# Varying an antibody Fv against a nucleotidyltransferase domain

The target was a nucleotidyltransferase domain-containing protein from Thermodesulfobacteriaceae, and its sequence may cover just one domain. The binder was a 223-residue antibody Fv.

Target sequence: MAGLSRRTAPEGPGGGPRYLRALGLRNYQAILFGSFARGDFGETSDVDLLIISEELPRDLRERMEVLSRARLVAPRVEPVGWRPEEWEARKERGDPFIKILEEEGIPLS

Starting Fv: VH: EVQLVESGGGLVQPGGSLRLSCAASGFTISSSQLHWVRQAPGKGLEWVGWIDVSDGSTDYADSVKGRFTISADTSKNTAYLQMNSLRAEDTAVYYCARMLLPLRYWGQGTLVTVSS VL: DIQMTQSPSSLSASVGDRVTITCRASQDIDYDLAWYQQKPGKAPKLLIYSAFYLRSGVPSRFSGSGSGTDFTLTISSLQPEDFATYYCQQSYDYNLTFGQGTKVEIK

Predicted starting complex, target first:
Amino acid sequence: MAGLSRRTAPEGPGGGPRYLRALGLRNYQAILFGSFARGDFGETSDVDLLIISEELPRDLRERMEVLSRARLVAPRVEPVGWRPEEWEARKERGDPFIKILEEEGIPLS
Amino acid sequence: EVQLVESGGGLVQPGGSLRLSCAASGFTISSSQLHWVRQAPGKGLEWVGWIDVSDGSTDYADSVKGRFTISADTSKNTAYLQMNSLRAEDTAVYYCARMLLPLRYWGQGTLVTVSS
Amino acid sequence: DIQMTQSPSSLSASVGDRVTITCRASQDIDYDLAWYQQKPGKAPKLLIYSAFYLRSGVPSRFSGSGSGTDFTLTISSLQPEDFATYYCQQSYDYNLTFGQGTKVEIK
Repeated sequence: MAGLSRRTAPEGPGGGPRYLRALGLRNYQAILFGSFARGDFGETSDVDLLIISEELPRDLRERMEVLSRARLVAPRVEPVGWRPEEWEARKERGDPFIKILEEEGIPLS
Repeated sequence: EVQLVESGGGLVQPGGSLRLSCAASGFTISSSQLHWVRQAPGKGLEWVGWIDVSDGSTDYADSVKGRFTISADTSKNTAYLQMNSLRAEDTAVYYCARMLLPLRYWGQGTLVTVSS
Repeated sequence: DIQMTQSPSSLSASVGDRVTITCRASQDIDYDLAWYQQKPGKAPKLLIYSAFYLRSGVPSRFSGSGSGTDFTLTISSLQPEDFATYYCQQSYDYNLTFGQGTKVEIK
């Protein structure tokens, strides 16, 4: 049965694009980080994805629900979402994760 | 597959020194933040310190500051915890972990016993 | 350093019970809070990141809530494999700190 893995991998090596389509935001930035961003991934690696958008709810519970709903079609995606002012605030305060994103992050949008 | 493997643990007398290694595979440590976390027998997790391998910066918990030093050798893809002036309360399993929103990957730990 | 205080330090529960563990930070840490599960002889395992999000593969009976200084981990229906010690941990600062841990034991 040659090609079985190709036919059974509709998620592809990441599922990030499928996740973003399901998320349905009109205006956003998406940044891959972690194993996928550096090319240091295995076949079962999680896809770490930061979504930055003014369309994300300010309420953190609602935001988590929006971001998690799209995981149904891309279950290996592990999202986190910020509004643009949150990115700027974290950058100003020297948030340790910002440095990781600046050094390793790969834009998808 | 991302792996972290600690080694170098063992029995040492009070006042002695020991160097632990954290060998990484499946990723390159050169731009990573690596942390050491310890756990005394029957006790909770205690953060020990970190290194940002990209610029060599470090910091430590007050309980070990001045006695422990974290370093890295990118050519060997390995981080180190140099422990000096060891005390009985340093007896613990020592874990190496990779910071990636938050500590995402952990080694299985290496036991350090400080006893006369 | 940011201090993290967990409660309770231990609890006994039966399979099927709803279990709630709380964690309080000594300052506002936004939602930069993780929950870990640890079984004897094993390294900790990340369950929840950024206060709310389940790690891939973590059962949906686990949930997290809170922001600012007060955070909660809930297990909606305790299973036999959930007997373990749970730790919260802040990542707001480079110098990470853990809660003291909550041991969940079978009644």

The site spanned helices, strands and loops. It mixed basic residues (R90, R93, K99), an acidic cluster (D46, D48, E78) and nonpolar surfaces, including L60, M64 and L67 in one area and F33, V80, P96, F97 and I100 in another.

All structures and binding outcomes were computed, and none was measured. Binder residues are marked HC (heavy chain) or LC (light chain), while unmarked residues belong to the target. Numbering is sequential along each chain. Each variant was built on the running best, initially the starting Fv.

## 1. LC Y92→D

LC Y92, in CDR-L3, packed against R93. With aspartate in its place, the running best was predicted to remain by far the better binder.

The variant could not be placed reliably on the target, so its contacts were unknown. An acid beside an arginine might seem a natural match, but the short side chain probably could not replace the ring's broad surface. The mutation was dropped.

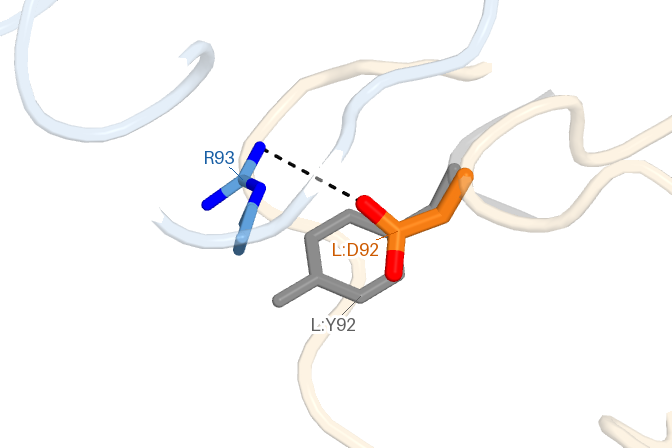
LC Y92→D beside R93, with the old side chain in gray, the new one in orange and target residues in blue. Here and below, any dashes link polar atoms that lie close in one sampled model; only those that persist from model to model count as bonds in the text.

## 2. LC D32→E

LC D32, in CDR-L1, formed salt bridges with R90 and R93 while lying close to the like-charged D95. Once it became glutamate, the binder was expected to grip far more loosely than the running best.

LC E32 kept the bridge to R90 and no longer crowded D95, but it lost R93. Elsewhere, HC Q33 gained packing on P96 and LC Y94 on D95. Since the charge was unchanged, the extra methylene probably spoiled the geometry needed to reach both arginines. The aspartate stayed.

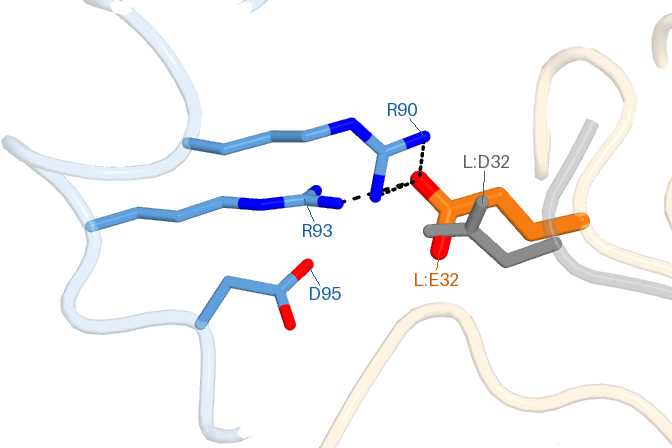
LC D32→E with R90, R93 and D95.

## 3. HC L101→I and LC D32→F

HC L101, in CDR-H3, rested on F33, V80 and F97, while LC D32 paired with R90 and R93. In the prediction, this double mutant looked like a large step backward.

No dependable binding arrangement emerged. Phenylalanine cannot form salt bridges, making it a plausible cause, but isoleucine's different branching could also have mattered. The effects could not be separated, and neither mutation was kept.

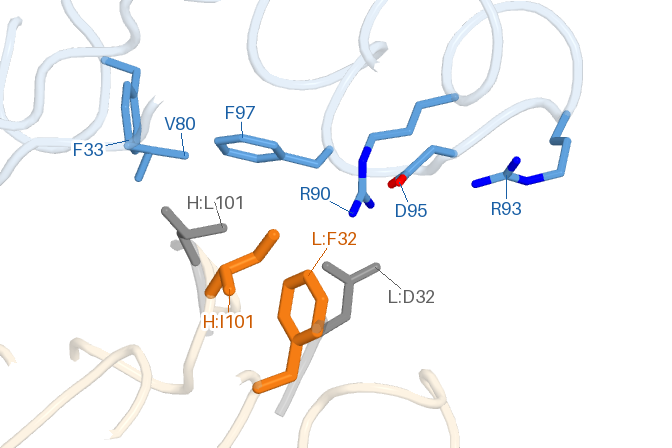
HC L101→I and LC D32→F with F33, V80, R90, R93, D95 and F97.

## 4. LC Y31→D

LC Y31, in CDR-L1, lay against L60. Compared with the running best, aspartate here was predicted to make a better binder.

LC D31 still touched L60 and added a salt bridge to R90. Its neighbor LC D30 gained a bridge to R93, while HC S31 and the backbone of HC T28 formed hydrogen bonds with R38. A more acidic loop likely suited the arginines, and the L60 contact apparently did not require a ring. This variant became the running best.

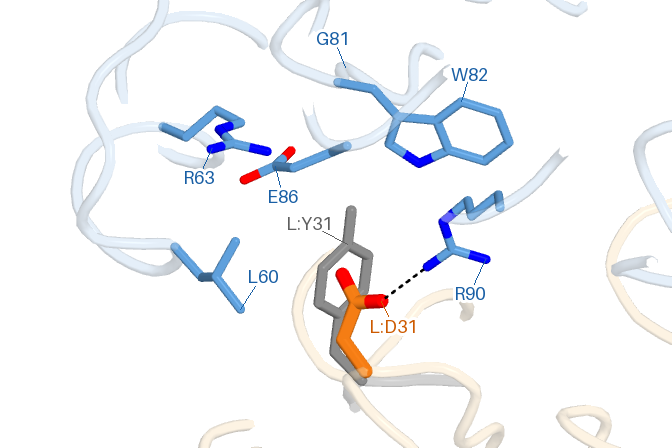
LC Y31→D with L60, R90 and surrounding target residues.

## 5. LC F52→L

LC F52, in CDR-L2, packed against L60, R61 and M64. With leucine substituted, the running best was outperformed in the prediction.

LC L52 kept the same partners. Farther away, HC M99 gained packing on I100, the HC T28 hydrogen bond to R38 disappeared, and HC R98 no longer sat near the like-charged R38. Leucine may have fitted the helical surface more comfortably than a flat ring, although the local contacts did not explain the gain. The mutation was carried forward.

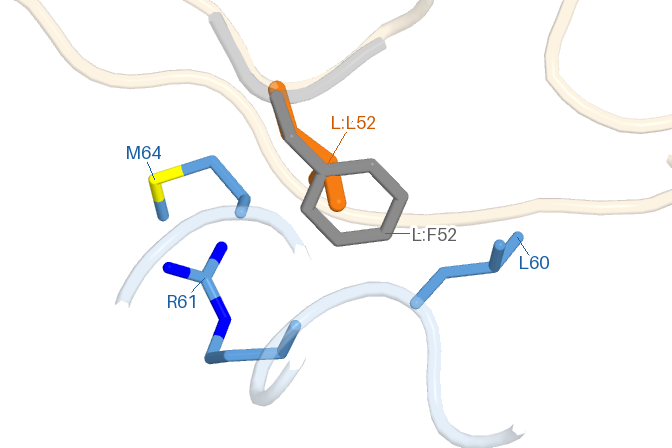
LC F52→L with L60, R61 and M64.

## 6. LC Y53→F

LC Y53, also in CDR-L2, leaned on M64 and L67. Once its hydroxyl was removed, the modelled binder held the target more loosely than the running best.

LC F53 retained that packing and also reached P79. The HC T28 hydrogen bond to R38 returned, but so did the unfavorable closeness of HC R98 to R38. The hydroxyl had no identified hydrogen bond to the target, so the reason for the loss was unclear. Tyrosine was retained.

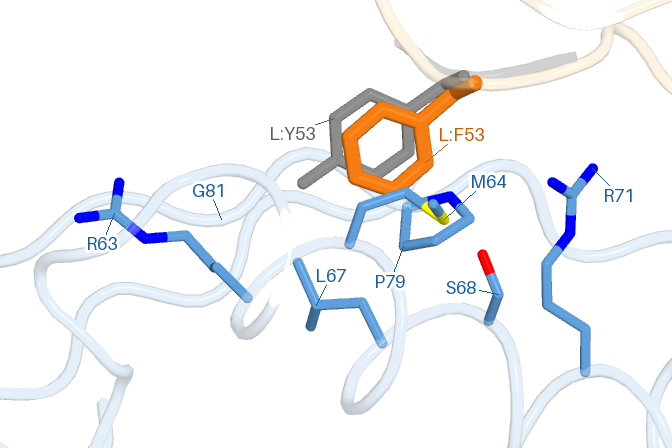
LC Y53→F with M64, L67, P79 and nearby target residues.

## 7. HC S31→T and HC R104→K

HC S31, in CDR-H1, by then only grazed E103 and E104. HC R104, in CDR-H3, formed salt bridges with D48 and E78. The double mutant looked like an improvement in predicted binding.

HC T31 merely brushed R38, E103 and E104. HC K104 kept the existing bridges and added both packing and a salt bridge with D46, while HC L100 gained contact with F33. Lysine's compact charged tip may have fitted the acidic cluster better, but neither mutation was tested alone. Both entered the running best.

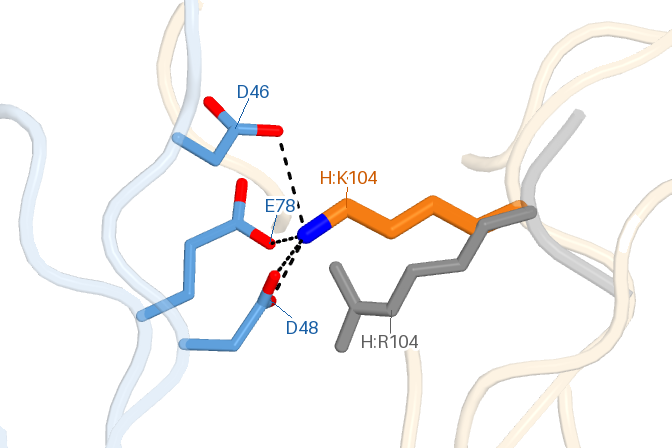
HC R104→K with D46, D48 and E78.

## 8. HC M99→F and HC L101→V

Within CDR-H3, HC M99 contacted I100, and HC L101 contacted V80 and F97. Against the running best, these mutations were predicted to leave binding about unchanged.

HC F99 extended its packing to P96, and HC V101 added F33, while the backbone hydrogen bond from framework residue LC G64 to R61 was lost. The nonpolar surface seemed to accept this alternative pair of hydrophobic shapes without favoring it. Neither mutation was adopted.

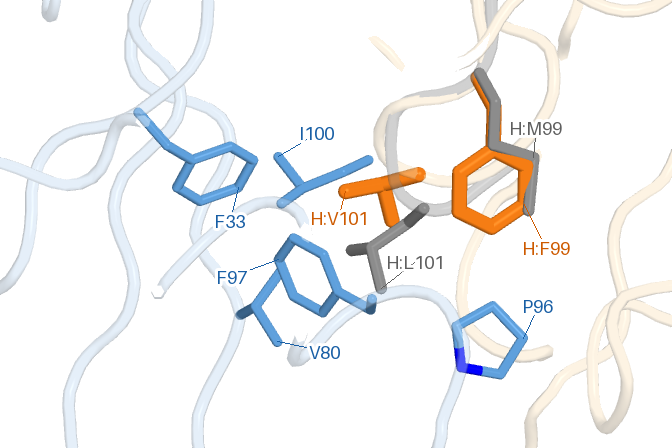
HC M99→F and HC L101→V with F33, V80, P96, F97 and I100.

## 9. HC D52→Y

HC D52, in CDR-H2, packed against K99 and formed a salt bridge with it. With tyrosine there, the variant was predicted to roughly match the running best.

HC Y52 hydrogen-bonded to the backbone of K99 and I100 and packed on K99, I100 and E103. However, the salt bridge was gone, and HC Q33 lost its hydrogen bond to the P96 backbone and its packing on I100. Gains and losses probably offset each other, and the aspartate remained.

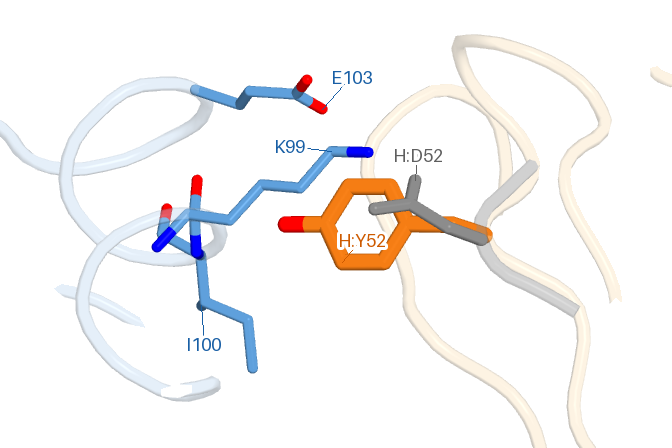
HC D52→Y with K99, I100 and E103.

## 10. HC L101→V

HC L101 sat against V80 and F97 in the running best. Once it alone was shortened to valine, the binder was expected to grip about as tightly as before.

HC V101 touched F33 and F97 but no longer V80. Trading one nonpolar partner for another apparently cost little. This tolerance of a beta-branched residue hinted, without proving, that LC D32→F had been the larger problem in variant 3. Leucine stayed.

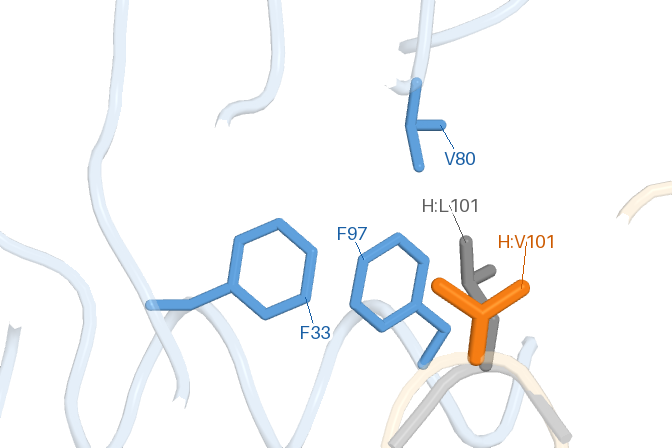
HC L101→V with F33, V80 and F97.

## 11. HC Q33→I

HC Q33, in CDR-H1, hydrogen-bonded to the P96 backbone and packed on I100. The isoleucine mutant looked like a wash in the prediction.

HC I33 packed on both P96 and I100 but had no polar group to maintain the hydrogen bond. The added nonpolar contact probably just compensated, and the mutation was set aside.

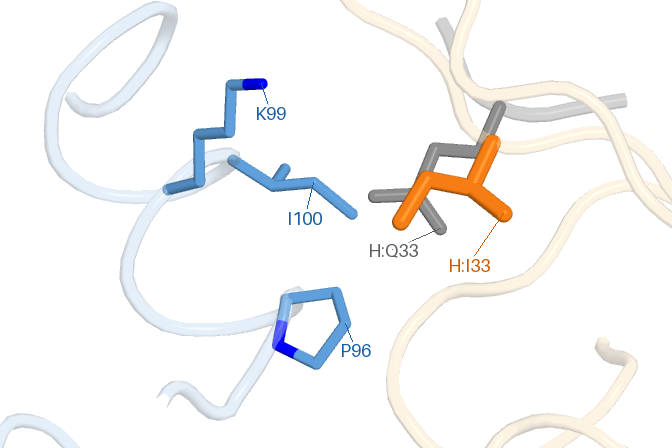
HC Q33→I with P96, K99 and I100.

## 12. LC D93→G

LC D93, in CDR-L3, made only glancing contact with P96. Relative to the running best, glycine left predicted binding essentially the same.

LC G93 was equally peripheral, although HC T31 gained packing on E103. The aspartate side chain seemed to contribute little to the interface, and the running best was unchanged.

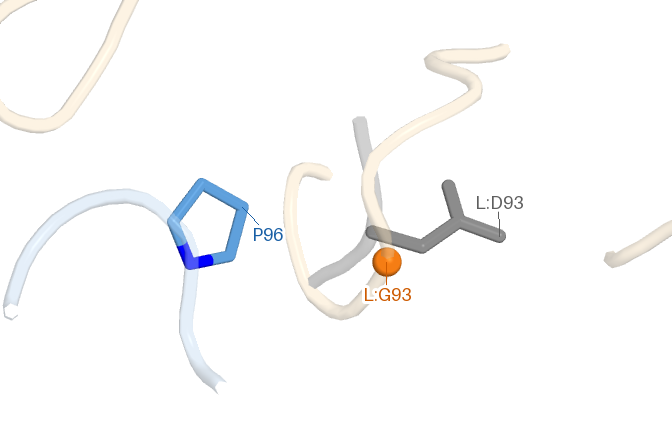
LC D93→G beside P96.

## 13. HC Y105→F

HC Y105, in CDR-H3, lay at the fringe of the interface and scarcely reached D46. With phenylalanine there, the modelled variant was about level with the running best.

HC F105 had no persistent target contact. With so little interaction to begin with, the hydroxyl was probably dispensable. The mutation was not carried forward.

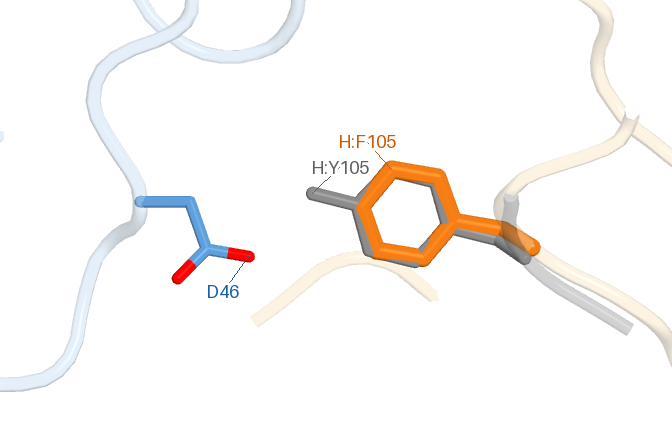
HC Y105→F near D46.

## 14. HC M99→F and LC Y94→W

HC M99 packed on I100, and LC Y94, in CDR-L3, on P96. Once both were enlarged, the binder's computed grip was about as tight as that of the running best.

HC F99 added P96, LC W94 added K99, and HC L101 gained F33. Meanwhile, HC Q33 lost its hydrogen bond to the P96 backbone. The larger rings may have gained surface at the expense of that polar contact. Neither was kept.

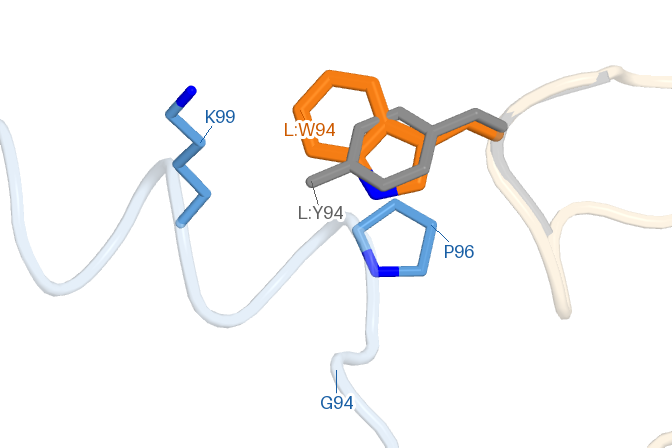
LC Y94→W with G94, P96 and K99.

## 15. LC S91→N and LC Y94→W

In CDR-L3, LC S91 skimmed P96, while LC Y94 packed against it. This pair looked neither better nor worse in predicted binding.

LC N91 made no lasting target contact. LC W94 packed on P96 and K99 and hydrogen-bonded to the G94 backbone, but the HC Q33 hydrogen bond to P96 and a salt bridge between HC R98 and E104 were lost. The HC Q33 bond vanished in both tryptophan variants, suggesting competition for space near P96. The pair was not adopted.

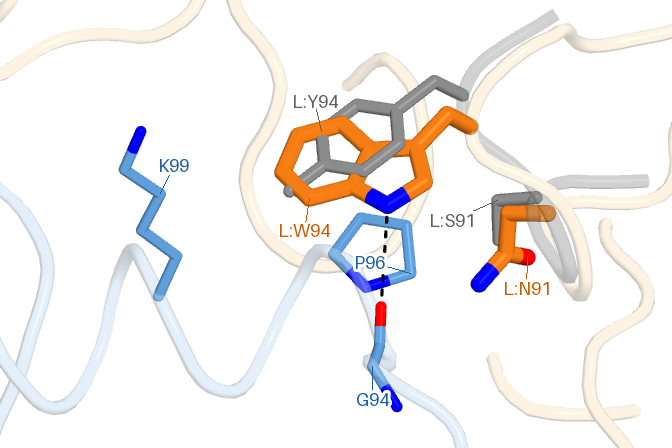
LC S91→N and LC Y94→W with G94, P96 and K99.

## The overall best design

Variant 7 was the overall best, carrying LC Y31→D, LC F52→L, HC S31→T and HC R104→K. It was predicted to bind far better than the starting Fv, with a confidently modelled interface.

Final Fv: VH: EVQLVESGGGLVQPGGSLRLSCAASGFTISTSQLHWVRQAPGKGLEWVGWIDVSDGSTDYADSVKGRFTISADTSKNTAYLQMNSLRAEDTAVYYCARMLLPLKYWGQGTLVTVSS VL: DIQMTQSPSSLSASVGDRVTITCRASQDIDDDLAWYQQKPGKAPKLLIYSALYLRSGVPSRFSGSGSGTDFTLTISSLQPEDFATYYCQQSYDYNLTFGQGTKVEIK

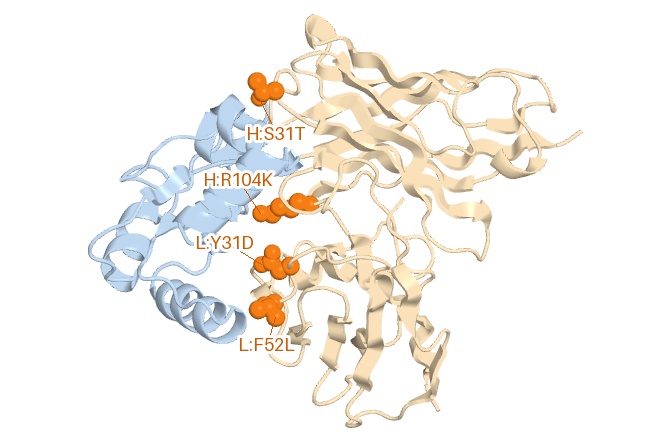
The final complex, with the target in pale blue, the binder in pale orange and side chains that differ from the start as orange spheres.

## What this target wanted from a binder

The predictions favored complementary charge with the right reach. Aspartates at LC 30, 31 and 32 engaged R90 and R93. Lysine at HC 104, introduced together with HC T31, bridged D46, D48 and E78. HC D52 and HC D55 paired with K99, although tyrosine served about as well at HC 52.

For packing, the models favored leucine at LC 52 against L60, R61 and M64, tyrosine at LC 53 against M64 and L67, and tyrosine at LC 92 against R93. Hydrophobic residues at HC 99 to 101 covered F33, V80, F97 and I100, with some freedom of shape. LC Y49, LC L54, LC R55 and LC S56 also contacted the target but were never varied.

The predictions argued against lengthening LC D32, swapping LC Y92 for aspartate, removing the LC Y53 hydroxyl, or combining LC D32→F with HC L101→I. Extra bulk around P96 and mutations at the fringe, such as LC 93 and HC 105, brought no computed benefit.